The site on this phasin domain-containing protein from Limimaricola is a mostly helical surface where leucines, alanines and aromatic rings lie among glutamines, threonines and arginines. A binder has to cover the greasy parts without burying the polar groups unpaired.

The target sequence is: MTRTPRLKPATADRRPSTRAVAPRSFPTLRHEHLWAAQVRLLNETETFLAGWFERRHHMAEALGEFAAETSEAGTDTARLSQAVTRWQEGAQTRLRADLRDWLILCTNCTGHLAREAHEAESEMLDTTVELTRRARTAQHATPV

The starting design, a 78-residue minibinder, is: MRRDDDDEVVEFLIAINTAQEGALFARILTRRSDDDGDDDDDLRDQLELIIDIVVANVKQEYGPGAAVVAERLMRRFL

Two of its helices face the target. All structures here, and all changes in binding, come from computation rather than experiment. Each step edits the binder and is compared with the parent, the best design up to that point.

The first step combines F25H and Q46E. F25 lies against the target's F66, A67 and T70, while Q46 hydrogen bonds to the backbone of T70 and G74 and touches L80. The variant is predicted to bind more weakly. Its placement is too uncertain to read contacts from. Histidine is more polar than phenylalanine, and glutamate cannot donate a hydrogen bond to a backbone carbonyl, so either edit could be responsible.

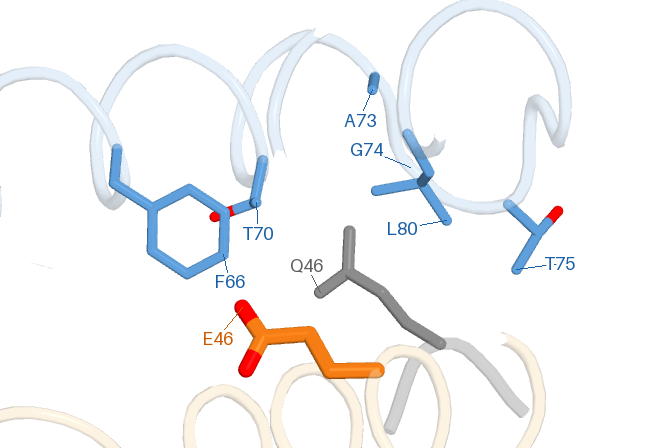
Q46E laid onto the parent's pose near the target's T70, G74 and L80, with the old side chain gray, the new one orange and target residues blue. Throughout, dashed lines are the polar contacts of just the one model drawn; the text counts only contacts that most of the models share.

Next come E21I and I53Y. On the first helix, E21 rests on the target's M59 and W87; on the second, I53 covers L80, S81 and V84. Predicted binding is far weaker, and no reliable pose emerges. Tyrosine may be too bulky for the isoleucine's place, or position 21 may need its polar group.

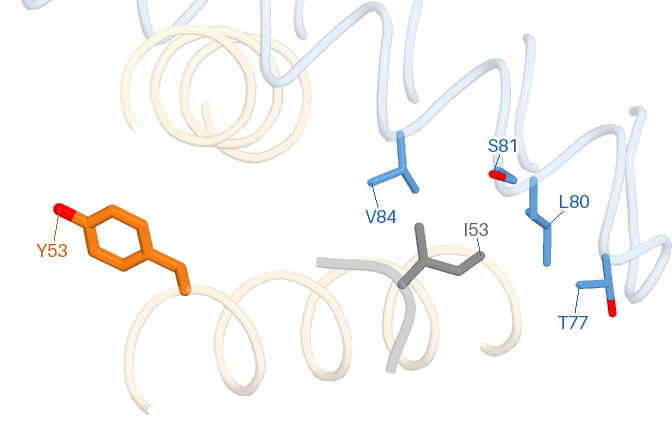
I53Y laid onto the parent's pose beside the target's L80, S81 and V84.

V10F enlarges a first-helix residue that only grazes the target's L99. The variant is predicted to bind about as tightly as the parent. The ring does settle on L99, but the binder's I50 loses the target's L80, and the two changes may offset each other.

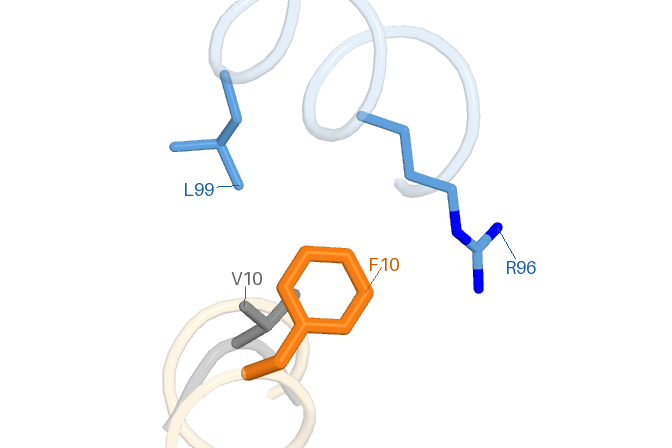
V10F with the target's R96 and L99.

R32E reverses the charge of a side chain that brushes the target's S71. Predicted binding is essentially unchanged. The glutamate finds no lasting partner, and the arginine probably has little to lose in this pose.

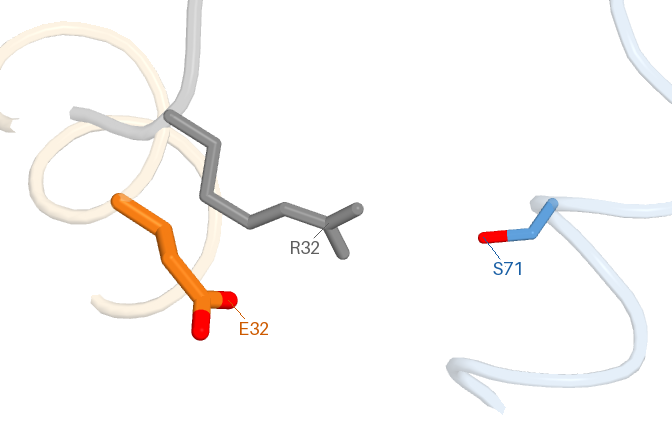
R32E near the target's S71.

K59R alters a second-helix residue with no stable hold on the target. The prediction hardly moves. Arginine keeps the charge and stays out of the interface too, while the binder's T18 slips off the target's W87 at no apparent cost.

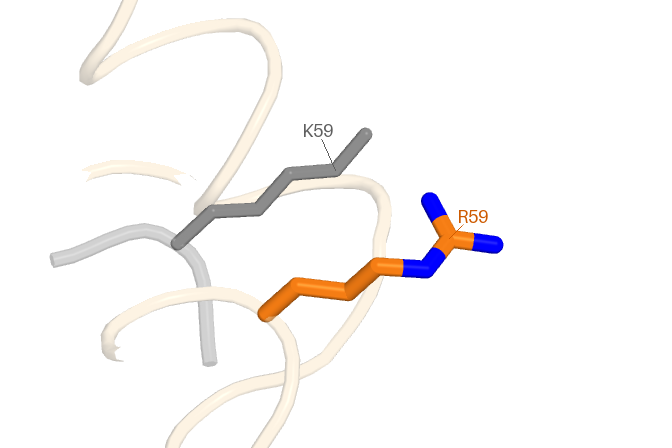
K59R, with no target residue near enough to draw.

I14A and Y62L go in together. I14 sits on the target's L95, and Y62 lies against Q92. This variant is predicted to bind more weakly, and its position on the target is uncertain. Both edits shrink side chains at the same end of the site, so lost packing is a plausible cause, though their shares cannot be separated.

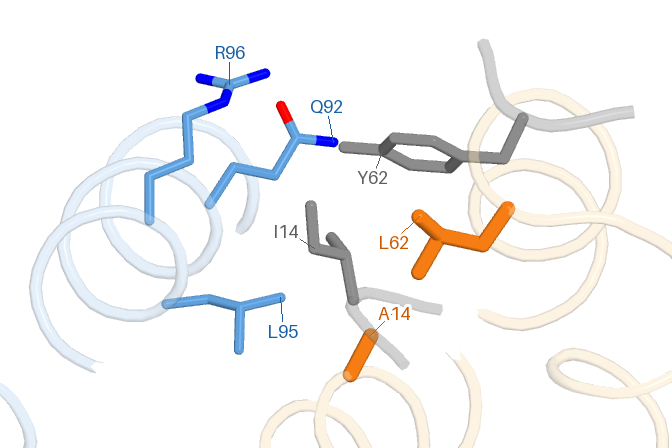
I14A and Y62L with the target's Q92, L95 and R96.

I28E puts a charge on the first helix, where the isoleucine makes no consistent contact with the target. The variant is predicted to bind more tightly and becomes the parent. E28 only skims the target's A67, and the binder's I50 loses L80, so the contacts do not explain the gain. Glutamate may simply suit a partly exposed position better.

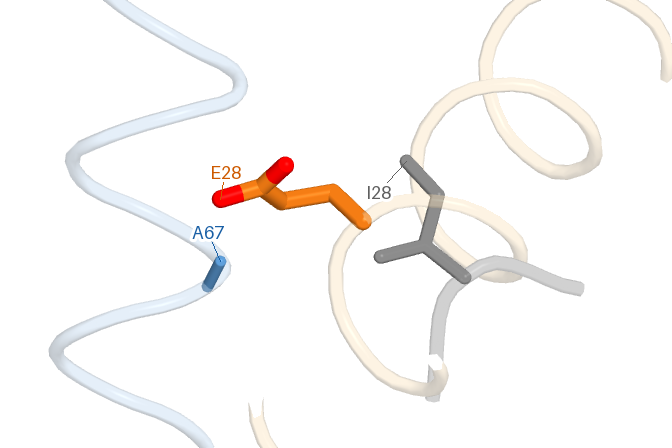
I28E beside the target's A67.

On this parent, V10F is paired with T30R. Neither old residue touches the target steadily. The result is predicted to bind far more tightly, and both edits are carried forward with E28. F10 now spreads over the target's L95, R96 and L99, while R30 stays clear of the interface. Elsewhere, the binder's L24 reaches M59, and its R32 lies on A68 and hydrogen bonds to the backbone of G64. The first helix appears to seat better along its length. Since V10F alone made no difference earlier and T30R is not tested alone, the credit belongs to the combination.

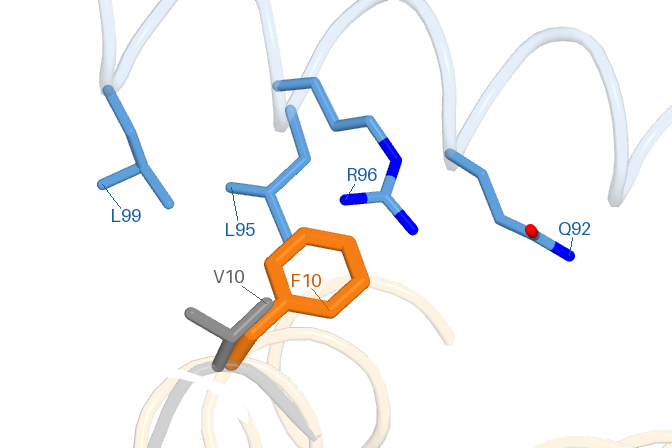
V10F among the target's Q92, L95, R96 and L99.

The following step makes N17S and I50M. N17 lightly touches the target's A91 and L95, and I50 rests on L80 and V84. Binding is predicted to be much weaker. S17 just reaches L95, and M50 adds F66 to the isoleucine's contacts. However, the binder's F10, L24 and E28 lose L95, M59 and A67 respectively, which suggests that one or both edits unseat the first helix.

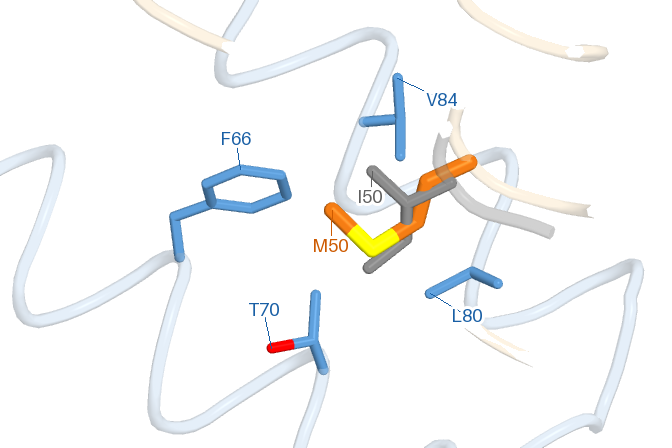
I50M with the target's F66, T70, L80 and V84.

E21R comes with Q46N. In this parent, E21 lies on the target's M59 and W87, hydrogen bonds to W87 and forms a salt bridge with R94. Q46 still bonds to the backbone of T70 and G74. The pair is predicted to bind far more weakly, and the pose becomes unreliable. Arginine would put a like charge beside R94, and asparagine may be too short to reach the backbone; either could account for the loss.

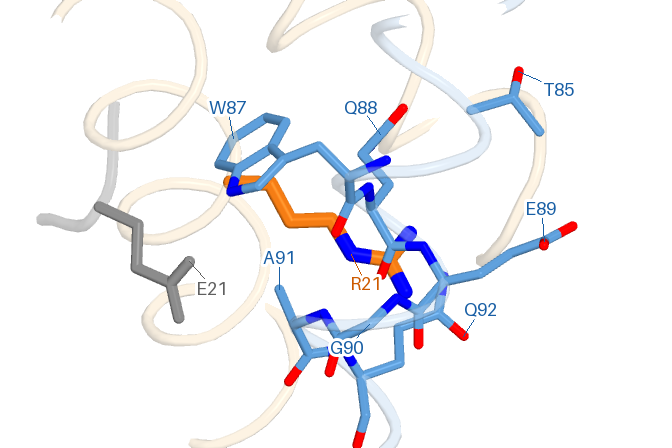
E21R laid onto the parent's pose near the target's W87, Q88 and A91.

R32Q replaces the arginine that now bonds to the target's G64 backbone and lies across A67 and A68. Predicted binding weakens sharply. Glutamine makes no lasting contact, and the binder's F10, E28 and L29 lose L95, A67 and T70 respectively. Arginine's reach and hydrogen-bonding tip seem to matter once it is engaged here, as it was not when R32E was tried.

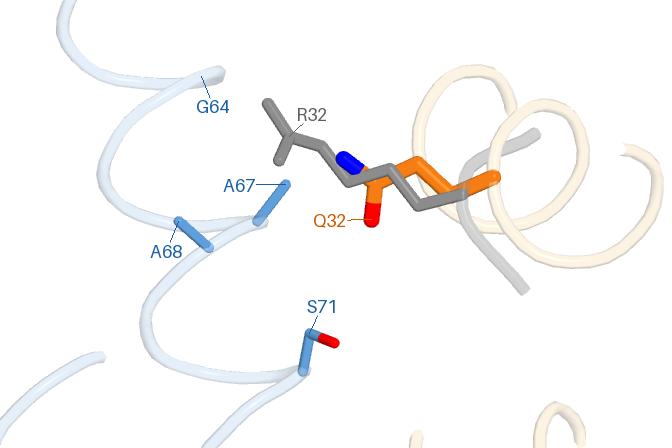
R32Q with the target's G64, A67, A68 and S71.

R32I offers a hydrophobic replacement for the same contacts with G64, A67 and A68. It too is predicted to bind much more weakly. Isoleucine fails to hold the target. The binder's Q46 gains packing on T70 and L80, but F10 loses L95 and L24 leaves M59 and L63. A short, branched side chain apparently cannot anchor this end of the helix.

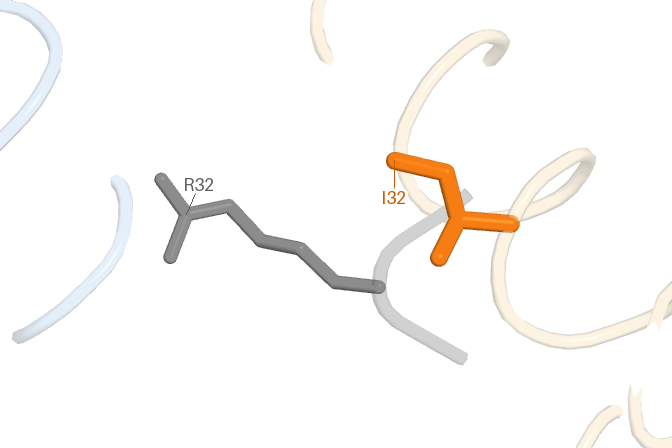
R32I, with the old binder laid onto the new pose and no target residue near enough to draw.

T18Y and Y62F are then made together. T18 touches the target's W87, and Y62 both packs against Q92 and hydrogen bonds to it. Predicted binding stays about level. Y18 extends over W87, Q88 and A91 and bonds to the backbone of Q88, and the binder's F10 picks up Q92. In exchange, F62 only grazes Q92, L24 loses M59 and N57 stops packing on Q88, so gains and losses may cancel.

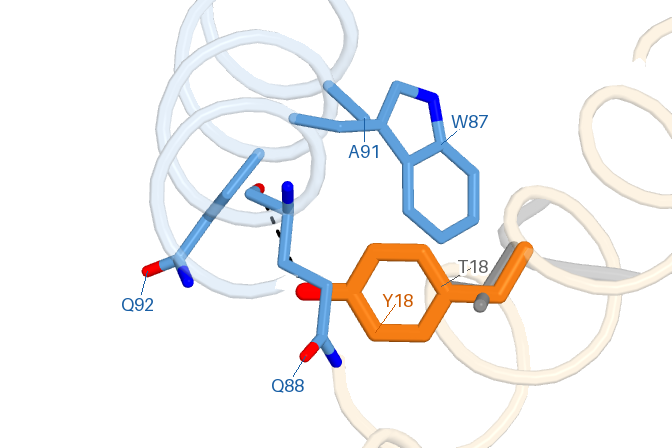
T18Y with the target's W87, Q88, A91 and Q92.

Y62A removes both the ring and the hydroxyl that meet the target's Q92. The variant is predicted to bind more weakly. Alanine does not reach the target, and far away the binder's E28 loses A67 while R32 loses G64 and A68. The tyrosine may help steady the whole pose.

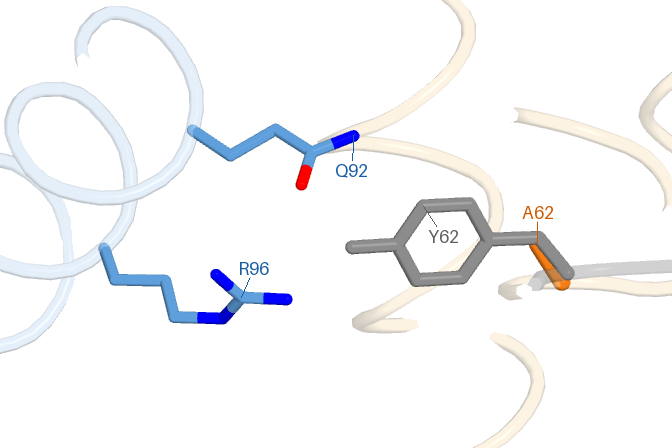
Y62A near the target's Q92 and R96.

F10M and I53E change two hydrophobic contacts, F10 on the target's L95, R96 and L99, and I53 on L80, S81 and V84. A large drop in predicted binding follows. M10 retains only a light touch on L99. E53 hydrogen bonds to S81 and still meets V84, but both it and the binder's I50 lose L80. The new bond probably cannot repay the thinner nonpolar cover at the two patches.

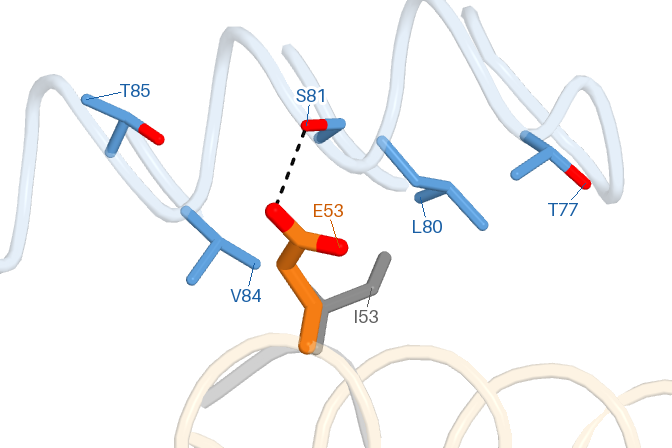
I53E with the target's L80, S81 and V84.

Y62F, now alone, deletes the hydroxyl that bonds to the target's Q92. It is predicted to bind about as well as the parent. The ring still packs on Q92, though the binder's E28 loses A67. Set beside Y62A, this suggests that the ring matters more than the hydrogen bond.

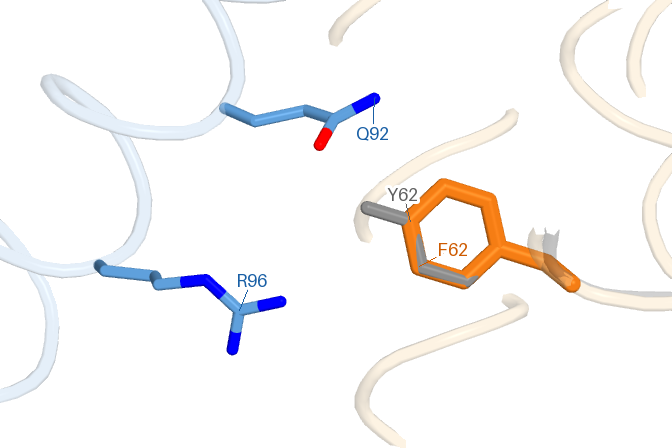
Y62F with the target's Q92 and R96.

L29I is combined with I50A. L29 touches the target's T70, and I50 covers L80 and V84. The prediction is for far weaker binding. I29 adds A67 to its contact with T70, and the backbone of the binder's V54 bonds to Q88, but A50 scarcely reaches V84 and F10 loses L95. A gap left at position 50 is a likely cause, although L29I may contribute.

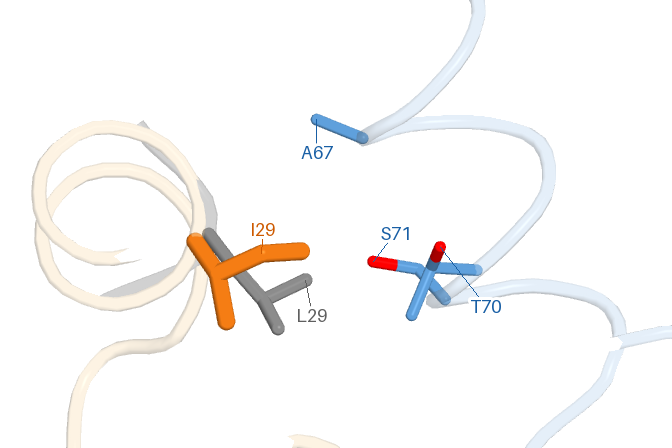
L29I with the target's A67, T70 and S71.

T18Y by itself enlarges the threonine that rests on the target's W87. Predicted binding shows no real change. Tyrosine covers W87, Q88 and A91 and hydrogen bonds to Q92, while the binder's V54 loses V84 and N57 loses its bond to T85 and its packing on Q88. The ring seems to win contact at the second helix's expense.

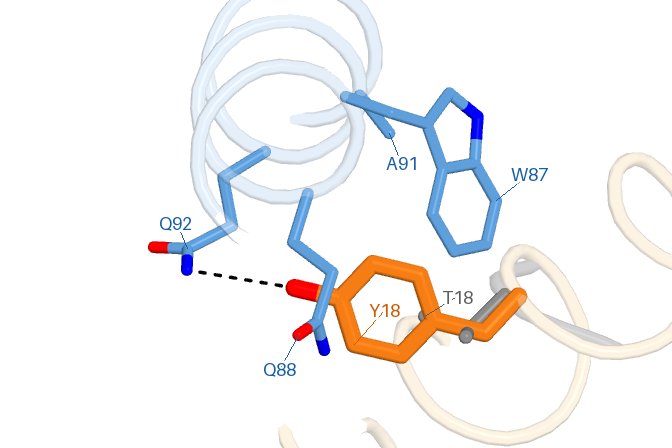
T18Y with the target's W87, Q88, A91 and Q92.

D36K reverses a charge at the end of the first helix, where the aspartate has no regular target contact. The variant is predicted to bind much like the parent. Lysine just brushes the target's S71, probably too peripheral a contact to matter.

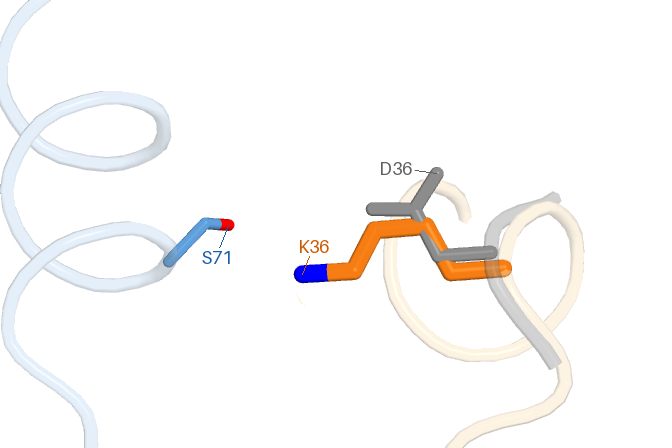
D36K near the target's S71.

The best design carries V10F, I28E and T30R. It has a confidently modelled interface and is predicted to bind far more tightly than the start.

Its sequence is: MRRDDDDEVFEFLIAINTAQEGALFARELRRRSDDDGDDDDDLRDQLELIIDIVVANVKQEYGPGAAVVAERLMRRFL

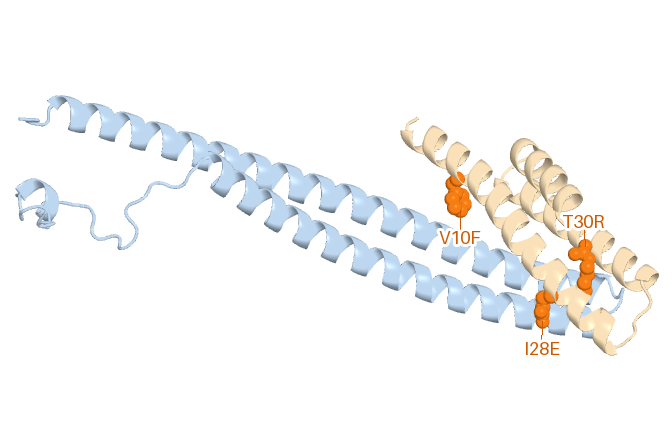
The whole final complex, with the target pale blue, the binder pale orange and the side chains that differ from the start as orange spheres.

For this target, the predictions favor a first helix held at both ends. At one end, the binder's F10, L13 and I14 give hydrophobic cover to the target's L95 and L99. At the other, R32 reaches the backbone of G64, and neither glutamine nor isoleucine can stand in for it. Between them, E21 pairs with the target's W87 and R94, and L24 and F25 cover M59, L63 and F66. Glutamate is preferred to isoleucine at position 28, and R30 is best kept with F10, although its role is unresolved.

On the second helix, the favored design has L49, I50, I53 and V54 over the target's L80 and V84, with Q46 bonding to the backbone of T70 and G74, and N57 to T85 and Q88. Position 62 does well with an aromatic ring against Q92, with or without a hydroxyl.

The models argue against shortening R32 or cutting position 62 down to alanine. They also discourage changing the size or polarity of positions 21, 25, 46, 50 and 53, though that evidence comes only from paired edits. Extra bulk at position 18 and the edits tried at 36 and 59 bring no predicted gain, and a new contact seems worth little if it loosens the rest of the interface.